The starting design is a 65-residue minibinder that rests against the helices of a coiled-coil protein from Legionella. All structures and outcomes described here are computed predictions, with no experimental check.

Target sequence: MSRFPNKTHHELRQYFKKLSLEQLNEQNCFYGQHFENLEDKLDECNQALVTEIRHRHILQEQKNNHELTYDSVVESEQGFRLSLESLNDITDHSERFLARKSIGISPMELYNQKLSDISTPMYQSNLMIEHLTKRLDDLTKKKSGAISELKILNSIIQEKEQLIRSSQLVREYSK

Starting binder sequence: SFTLDPPYGRVRAPDGRIVSAFEYIEANVDRLSTEEMREALRILEENDGSLSAILYLRLQLNRRA

Co-folded model of the target and the binder:
Amino acid sequence: MSRFPNKTHHELRQYFKKLSLEQLNEQNCFYGQHFENLEDKLDECNQALVTEIRHRHILQEQKNNHELTYDSVVESEQGFRLSLESLNDITDHSERFLARKSIGISPMELYNQKLSDISTPMYQSNLMIEHLTKRLDDLTKKKSGAISELKILNSIIQEKEQLIRSSQLVREYSK
Amino acid sequence: SFTLDPPYGRVRAPDGRIVSAFEYIEANVDRLSTEEMREALRILEENDGSLSAILYLRLQLNRRA
């Protein structure tokens, strides 16, 4: 947030014009502190974005590599289905139970579970990137607003310093 | 510059190697000019390239502006 969010440029100039040069220099000091804080927050947000984008990249590579196995998983699923059908040829209940246990789980179900395990954190990473991007935009706007206010402040300081120089020259000339 | 491969998540480095667009750009960010970054971003956006590379380039271009 800028320091004067409810003032137009004209209103802000009138406000600063009413202040003494000492008060204006104090305001300039506050802007220095404000910029330092904004820069720290911008740096933190930029670092967080880089980290999260890198994290998303790693997840995307994992997903791509996993998806390359799909055709092999389809072939394994066919074998899995045939193995399940062969259980109908086993009449002994205990033998059939052990045979079913040795067959294991569906290759396609395992593929889909691993895909979900990658996709869920990827979705969460996308949400975090969106959040951090919005925060970065907000901080950038706060910095831009503060820069605009500081330009007005410095313009008024320069005007008051010129008036002091002019008044000093008039007094010297009148002696 | 670089050449994007379908599905536009990879690039051809100057030495001929094909690498991830994001990894190449991140590794070489200090050697890429602003013009090179804008061209890379344009190519990636127009061809629905690596989202991670796009996001990274947008961030780096914003820091330079």
């Amino acid at each position: 947030m800028s320091r004067f969010p409810n003032k137009t440029h004209h209103e802000l100039r009138q406000y600063f014009k009413k202040l003494s040069l000492e008060q204006l220099n104090e305001q300039n000091c506050f802007y220095g502190q404000h910029f330092e804080n904004l820069e720290d927050k911008l740096d933190e947000c930029n670092q967080a974005l880089v980290t999260e984008i890198r994290h998303r990249h790693i997840l995307q590579e994992q997903k791509n590599n996993h998806e390359l196995t799909y055709d092999s998983v389809v072939e394994s699923e066919q074998g899995f289905r045939l193995s399940l059908e062969s259980l109908n040829d086993i009449t002994d209940h205990s033998e059939r139970f052990l045979a079913r246990k040795s067959i294991g789980i569906s290759p396609m179900e395992l593929y889909n579970q691993k895909l979900s395990d990658i996709s869920t954190p990827m979705y969460q990473s996308n949400l975090m990137i969106e959040h951090l991007t919005k925060r970065l935009d907000d901080l950038t706007k706060k910095k831009s607003g503060a820069i605009s206010e500081l330009k007005i402040l410095n313009s008024i300081i320069q005007e008051k310093e010129q008036l002091i120089r002019s008044s000093q020259l008039v007094r010297e000339y009148s002696k | 510059s670089f050449t994007l491969d379908p599905p536009y998540g990879r690039v051809r480095a100057p030495d001929g190697r094909i690498v991830s667009a994001f990894e190449y750009i991140e590794a070489n960010v200090d050697r890429l000019s602003t013009e090179e970054m804008r061209e890379a971003l344009r190519i990636l956006e127009e061809n629905d390239g690596s989202l991670s590379a796009i996001l990274y380039l947008r961030l780096q271009l914003n820091r330079r502006a």

The binder's first helix sets F22 against the target's I53, R54 and H57, while E23 hydrogen-bonds to H57 and E26 forms a salt bridge with R54. Its third helix lays L51, S52, L55, Y56, L59 and R63 along the target surface from R56 to N46. R10, on the binder's second strand, pairs with the target's E61.

Is predicted binding better after the replacements S to D at position 52 and L to G at position 59, or not? It is far worse. In the starting design, S52 hydrogen-bonds to the target's R56 and touches H57, while L59 covers L49 and V50. The mutant has no reliable pose. Glycine removes a hydrophobic side chain and tends to destabilize helices, but the blame cannot be divided between the replacements.

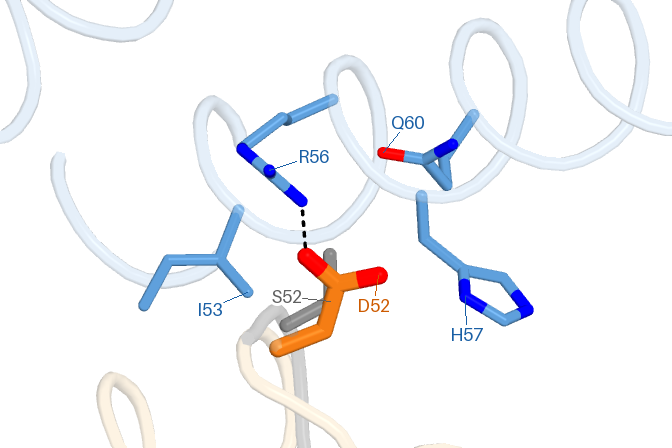
S to D at position 52 near the target's I53, R56, H57 and Q60, with the old side chain gray, the new one orange and target residues blue. The close-ups each come from a single predicted structure, whose polar contacts are dashed; the text counts only contacts that most of the models share.

Weaker or stronger in the prediction: the binder with E to R at position 23? Weaker. E23 leans on the target's H57 and hydrogen-bonds to it, whereas the mutant cannot be placed with confidence. A positive side chain probably suits this spot poorly, with the target's R54 nearby.

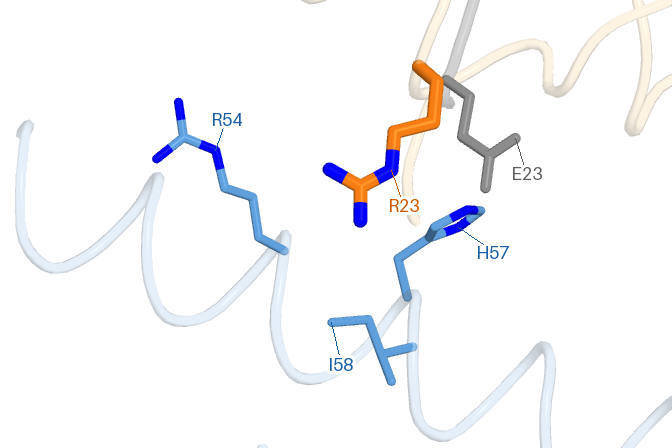
E to R at position 23, with the target's R54, H57 and I58.

Does the mutant with F to N at position 22 lose predicted affinity? Yes, a great deal. The ring of F22 lies against the target's I53, R54 and H57, and with asparagine no dependable pose emerges. A small polar amide likely cannot stand in for that broad nonpolar surface.

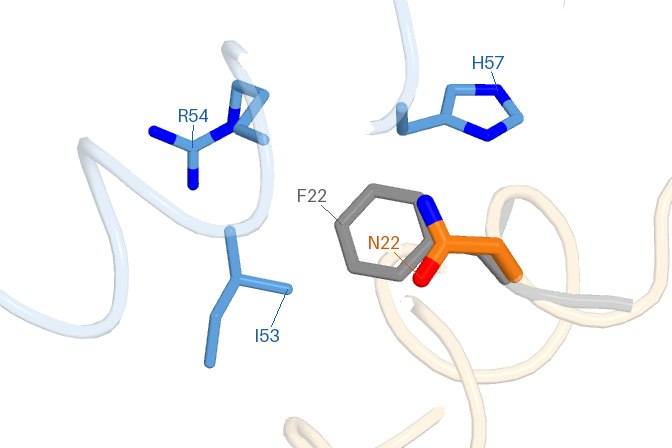
F to N at position 22, laid onto the earlier design's pose, with the target's I53, R54 and H57.

Is modelled binding better after L to I at position 51 and N to R at position 62, or not? Better, yes. Isoleucine touches the target's R56 just as leucine does. N62 only grazes the target's L136, but arginine lies along L136 and D137, forms a salt bridge with D137, and hydrogen-bonds to T140 and the backbone of L136. These contacts suggest that arginine drives the gain, though this mutant does not isolate it. Both replacements are carried forward.

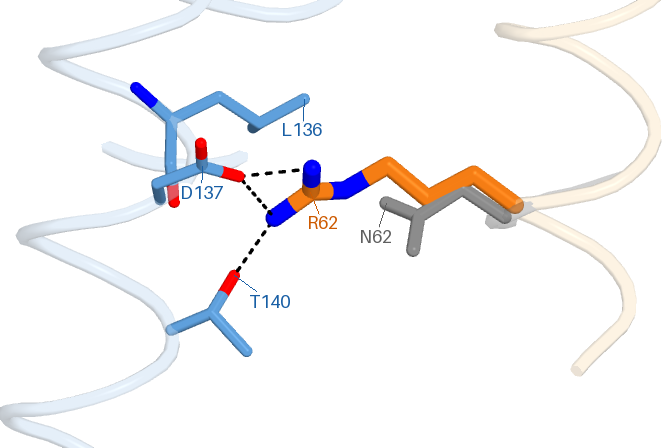
N to R at position 62, with the target's L136, D137 and T140.

Weaker or stronger, as computed: the binder with E to P at position 23 and E to D at position 26? Weaker than the best design so far. Proline still touches the target's H57 but cannot hydrogen-bond to it, and may strain the first helix. Aspartate keeps the salt bridge with R54. Elsewhere, the binder's R10 parts from the target's E61. Neither replacement can be blamed on this evidence alone.

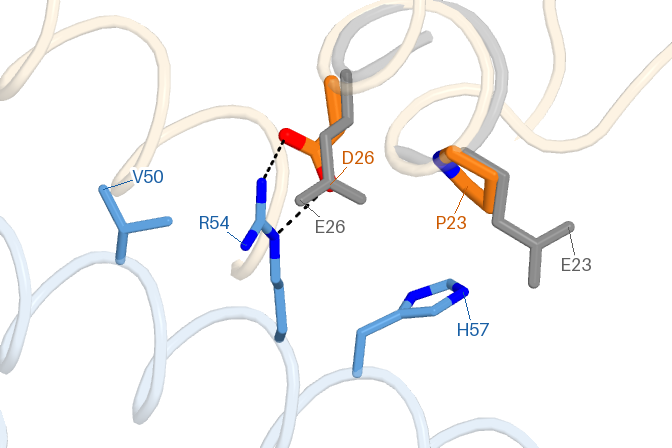
E to P at position 23 and E to D at position 26, with the target's V50, R54 and H57.

Does V to A at position 11 cost the binder predicted affinity? No, it gains affinity, and the replacement is kept. This position lies on the second strand, where neither valine nor alanine makes lasting contact with the target, so the contacts do not explain the gain.

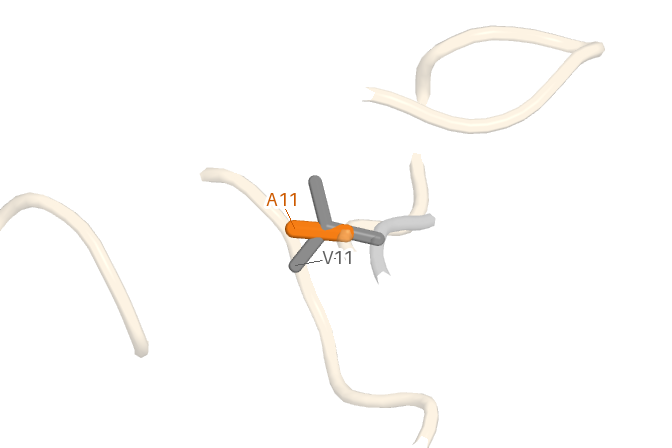
V to A at position 11, with no target residue close enough to be drawn.

Is binding expected to be better after E to L at position 26, or not? It is expected to be much worse. Leucine rests against the target's R54 but cannot form glutamate's salt bridge. The binder's S52 also loses its hydrogen bond to R56, and L59 its contact with V50. The charge pair may help hold the whole binder in position.

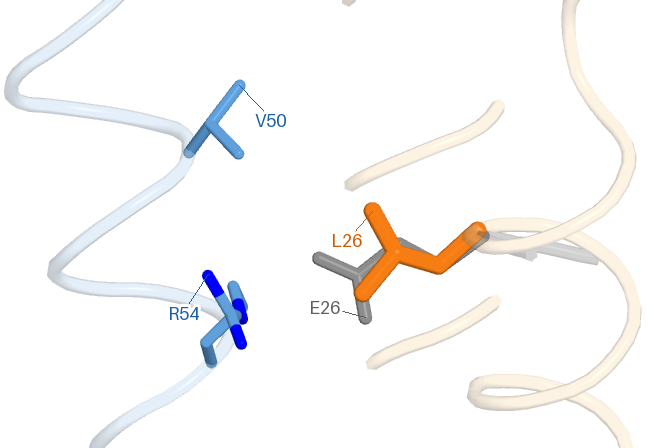
E to L at position 26, with the target's V50 and R54.

Weaker or stronger in the model: the binder with E to Q at position 23? Weaker. Glutamine stays against the target's H57 without the hydrogen bond. The binder's S20 bonds to H57 instead and E26 settles against R54, but L59 leaves V50. Since glutamine is nearly the same size as glutamate, the carboxylate itself seems to matter.

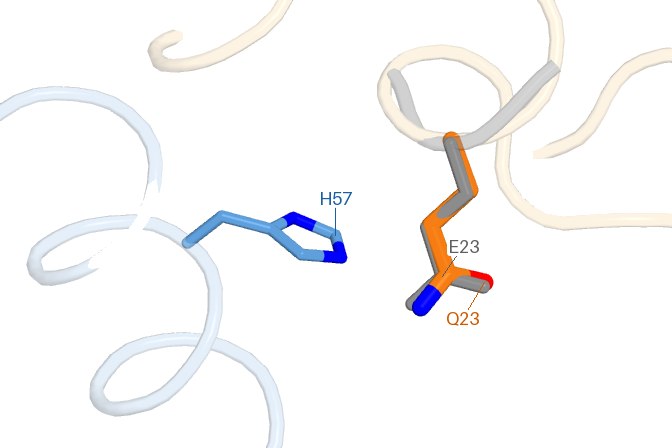
E to Q at position 23, with the target's H57.

Does the mutant with R to E at position 62 lose computed affinity? Yes, the loss is large. Arginine's salt bridge with the target's D137 and its bonds to L136 and T140 all disappear. Glutamate puts a negative charge close to D137, probably turning attraction into repulsion.

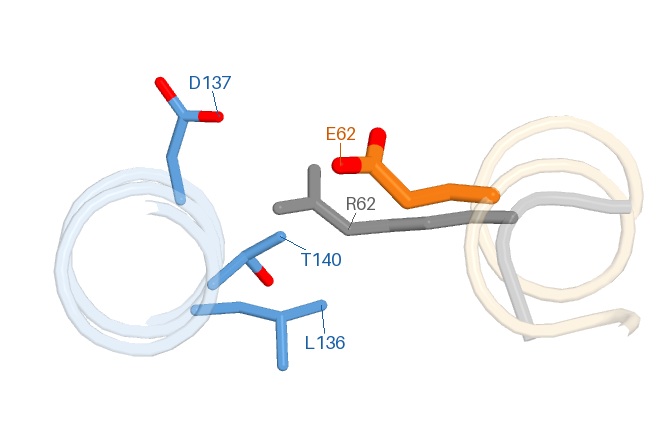
R to E at position 62, with the target's L136, D137 and T140.

Is predicted binding better after L to F at position 59, or not? It is far worse. Phenylalanine keeps leucine's contacts with the target's L49 and V50 and adds N46. However, the binder's Y56 comes off V50, R63 comes off N46, and S52 no longer bonds to R56. The bulkier ring likely props the third helix away from the target.

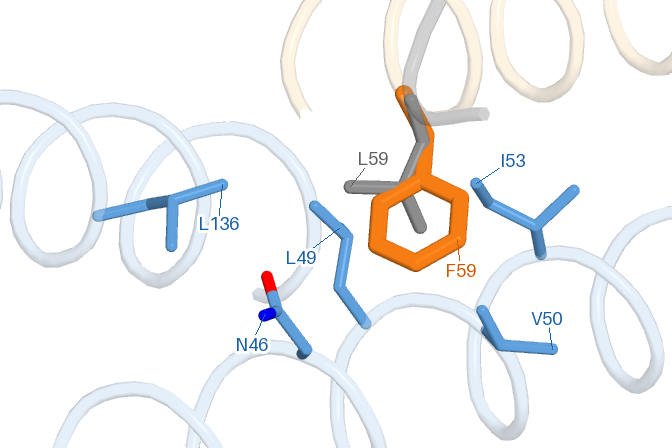
L to F at position 59, with the target's N46, L49, V50, I53 and L136.

Weaker or stronger, by prediction: the binder with R to Q at position 62? Weaker. Glutamine only brushes the target's L136 and T140, making neither arginine's salt bridge nor its hydrogen bonds, and the binder's L59 loses V50. A neutral amide avoids repelling D137 but appears to offer little in return.

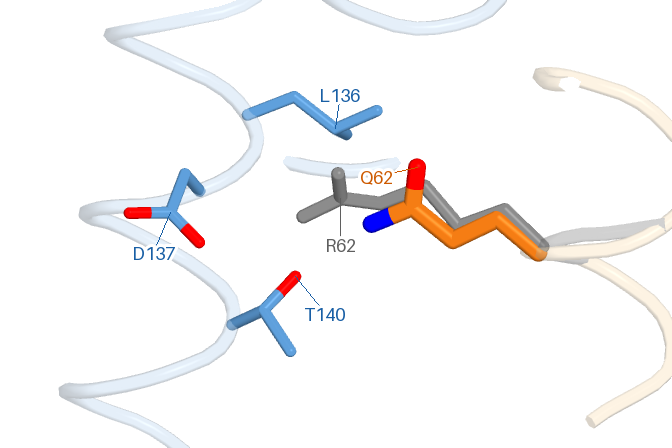
R to Q at position 62, with the target's L136, D137 and T140.

Does the mutant with R to K at position 62 lose modelled affinity? Yes, it does. Lysine preserves the salt bridge with the target's D137 but not the contacts with L136 and T140, and the binder's L59 again leaves V50. Positive charge alone seems insufficient, presumably because arginine's broad guanidinium group can bond to several partners at once.

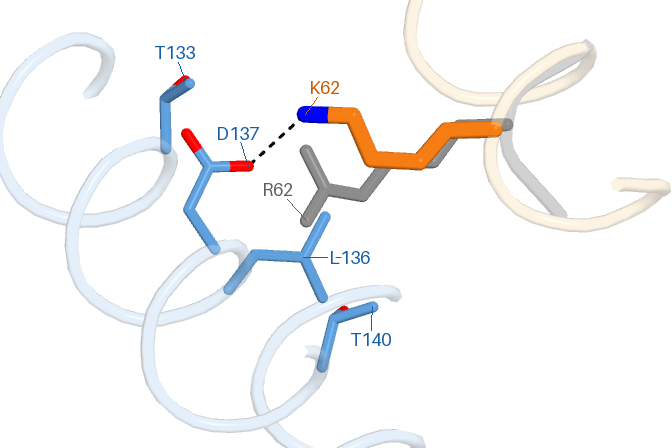
R to K at position 62, with the target's T133, L136, D137 and T140.

Is computed binding better after E to S at position 23 together with R to K at position 62, or not? It is far worse than in the best design so far. Lysine again keeps only the salt bridge with the target's D137. Serine scarcely reaches H57, which bonds to the binder's S20 instead. The drop exceeds that with lysine alone, suggesting that losing E23 carries its own cost.

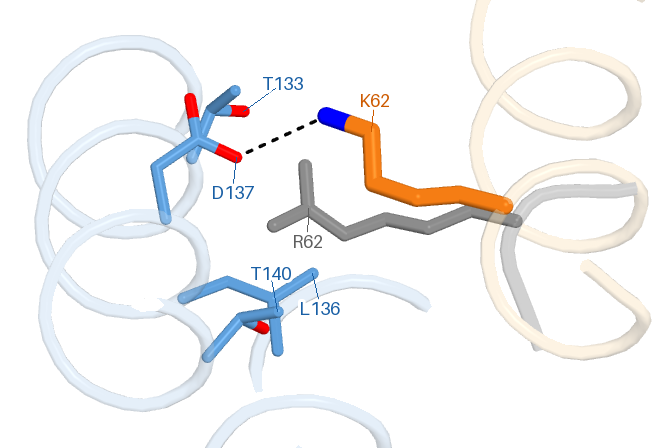
R to K at position 62 in the double mutant, with the target's T133, L136, D137 and T140.

Weaker or stronger, as predicted: the binder with I to T at position 51? Neither; it is about the same, and isoleucine stays. Threonine touches the target's R56 as isoleucine and leucine do, so this contact apparently tolerates a smaller, more polar side chain.

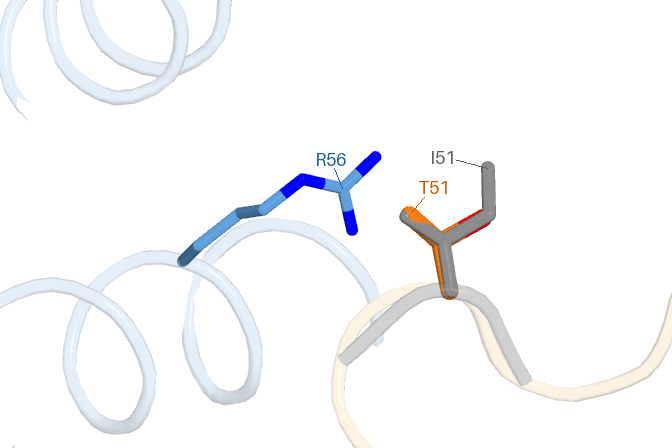
I to T at position 51, with the target's R56.

Does the mutant with L to I at position 55 lose predicted affinity? Yes, sharply. Both side chains rest on the target's I53 and I129, but with isoleucine the binder's L59 loses V50. Isoleucine branches closer to the backbone, which may shift how the third helix sits, although that small change in contacts hardly explains so large a loss.

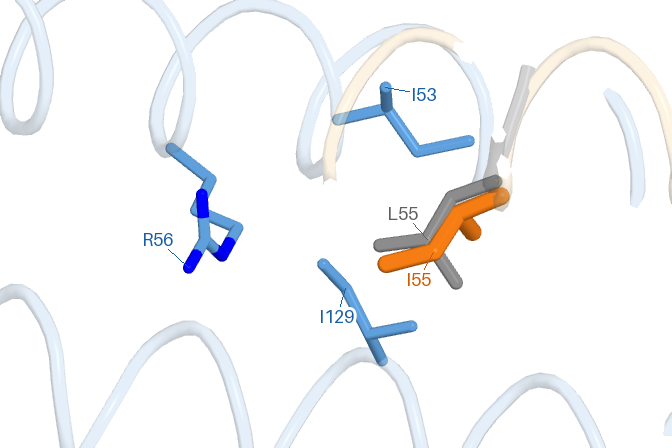
L to I at position 55, with the target's I53, R56 and I129.

Is modelled binding better after E to D at position 26 on its own, or not? Better, yes, and the replacement is kept. Both acids form the salt bridge with the target's R54, so the contacts give no clear reason, though a shorter side chain may give up less freedom on pairing. The result points to proline as the likely problem in the earlier double mutant, which also still had V11.

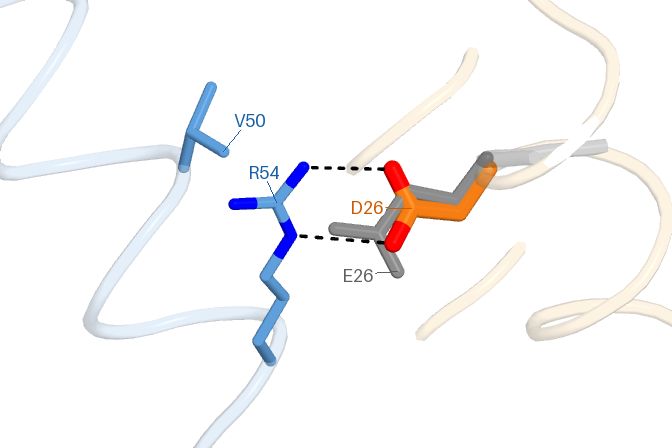
E to D at position 26, with the target's V50 and R54.

This last mutant is the best design overall, with a confidently modelled interface and predicted binding far better than at the start. It carries V to A at position 11, E to D at position 26, L to I at position 51 and N to R at position 62.

Final binder sequence: SFTLDPPYGRARAPDGRIVSAFEYIDANVDRLSTEEMREALRILEENDGSISAILYLRLQLRRRA

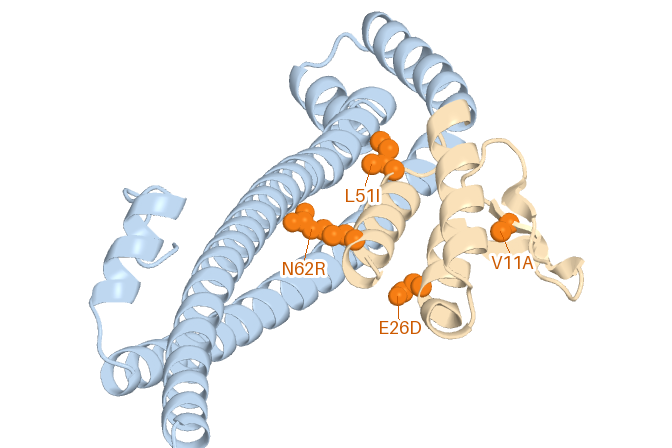
The final complex, with the target pale blue, the binder pale orange and the side chains that differ from the start as orange spheres.

The predictions favor a binder with a closely fitted hydrophobic center: phenylalanine at position 22 against the target's I53, R54 and H57, leucine at 55 on I53 and I129, and leucine at 59 on L49 and V50. Around it, they favor glutamate at 23 for the target's H57, an acid at 26 for R54, preferably aspartate, and arginine at 62 for L136, D137 and T140. The binder's S52, Y56 and R63 also make contact, but none is tested alone. Position 51 is tolerant, and alanine is preferred at 11 for reasons that remain unclear.

The predictions disfavor a small polar residue at 22, giving up the acids at 23 or 26, isoleucine at 55, a bulky ring at 59, and lysine, glutamine or especially glutamate at 62. Even a chemically similar replacement can be costly when it disturbs neighboring contacts.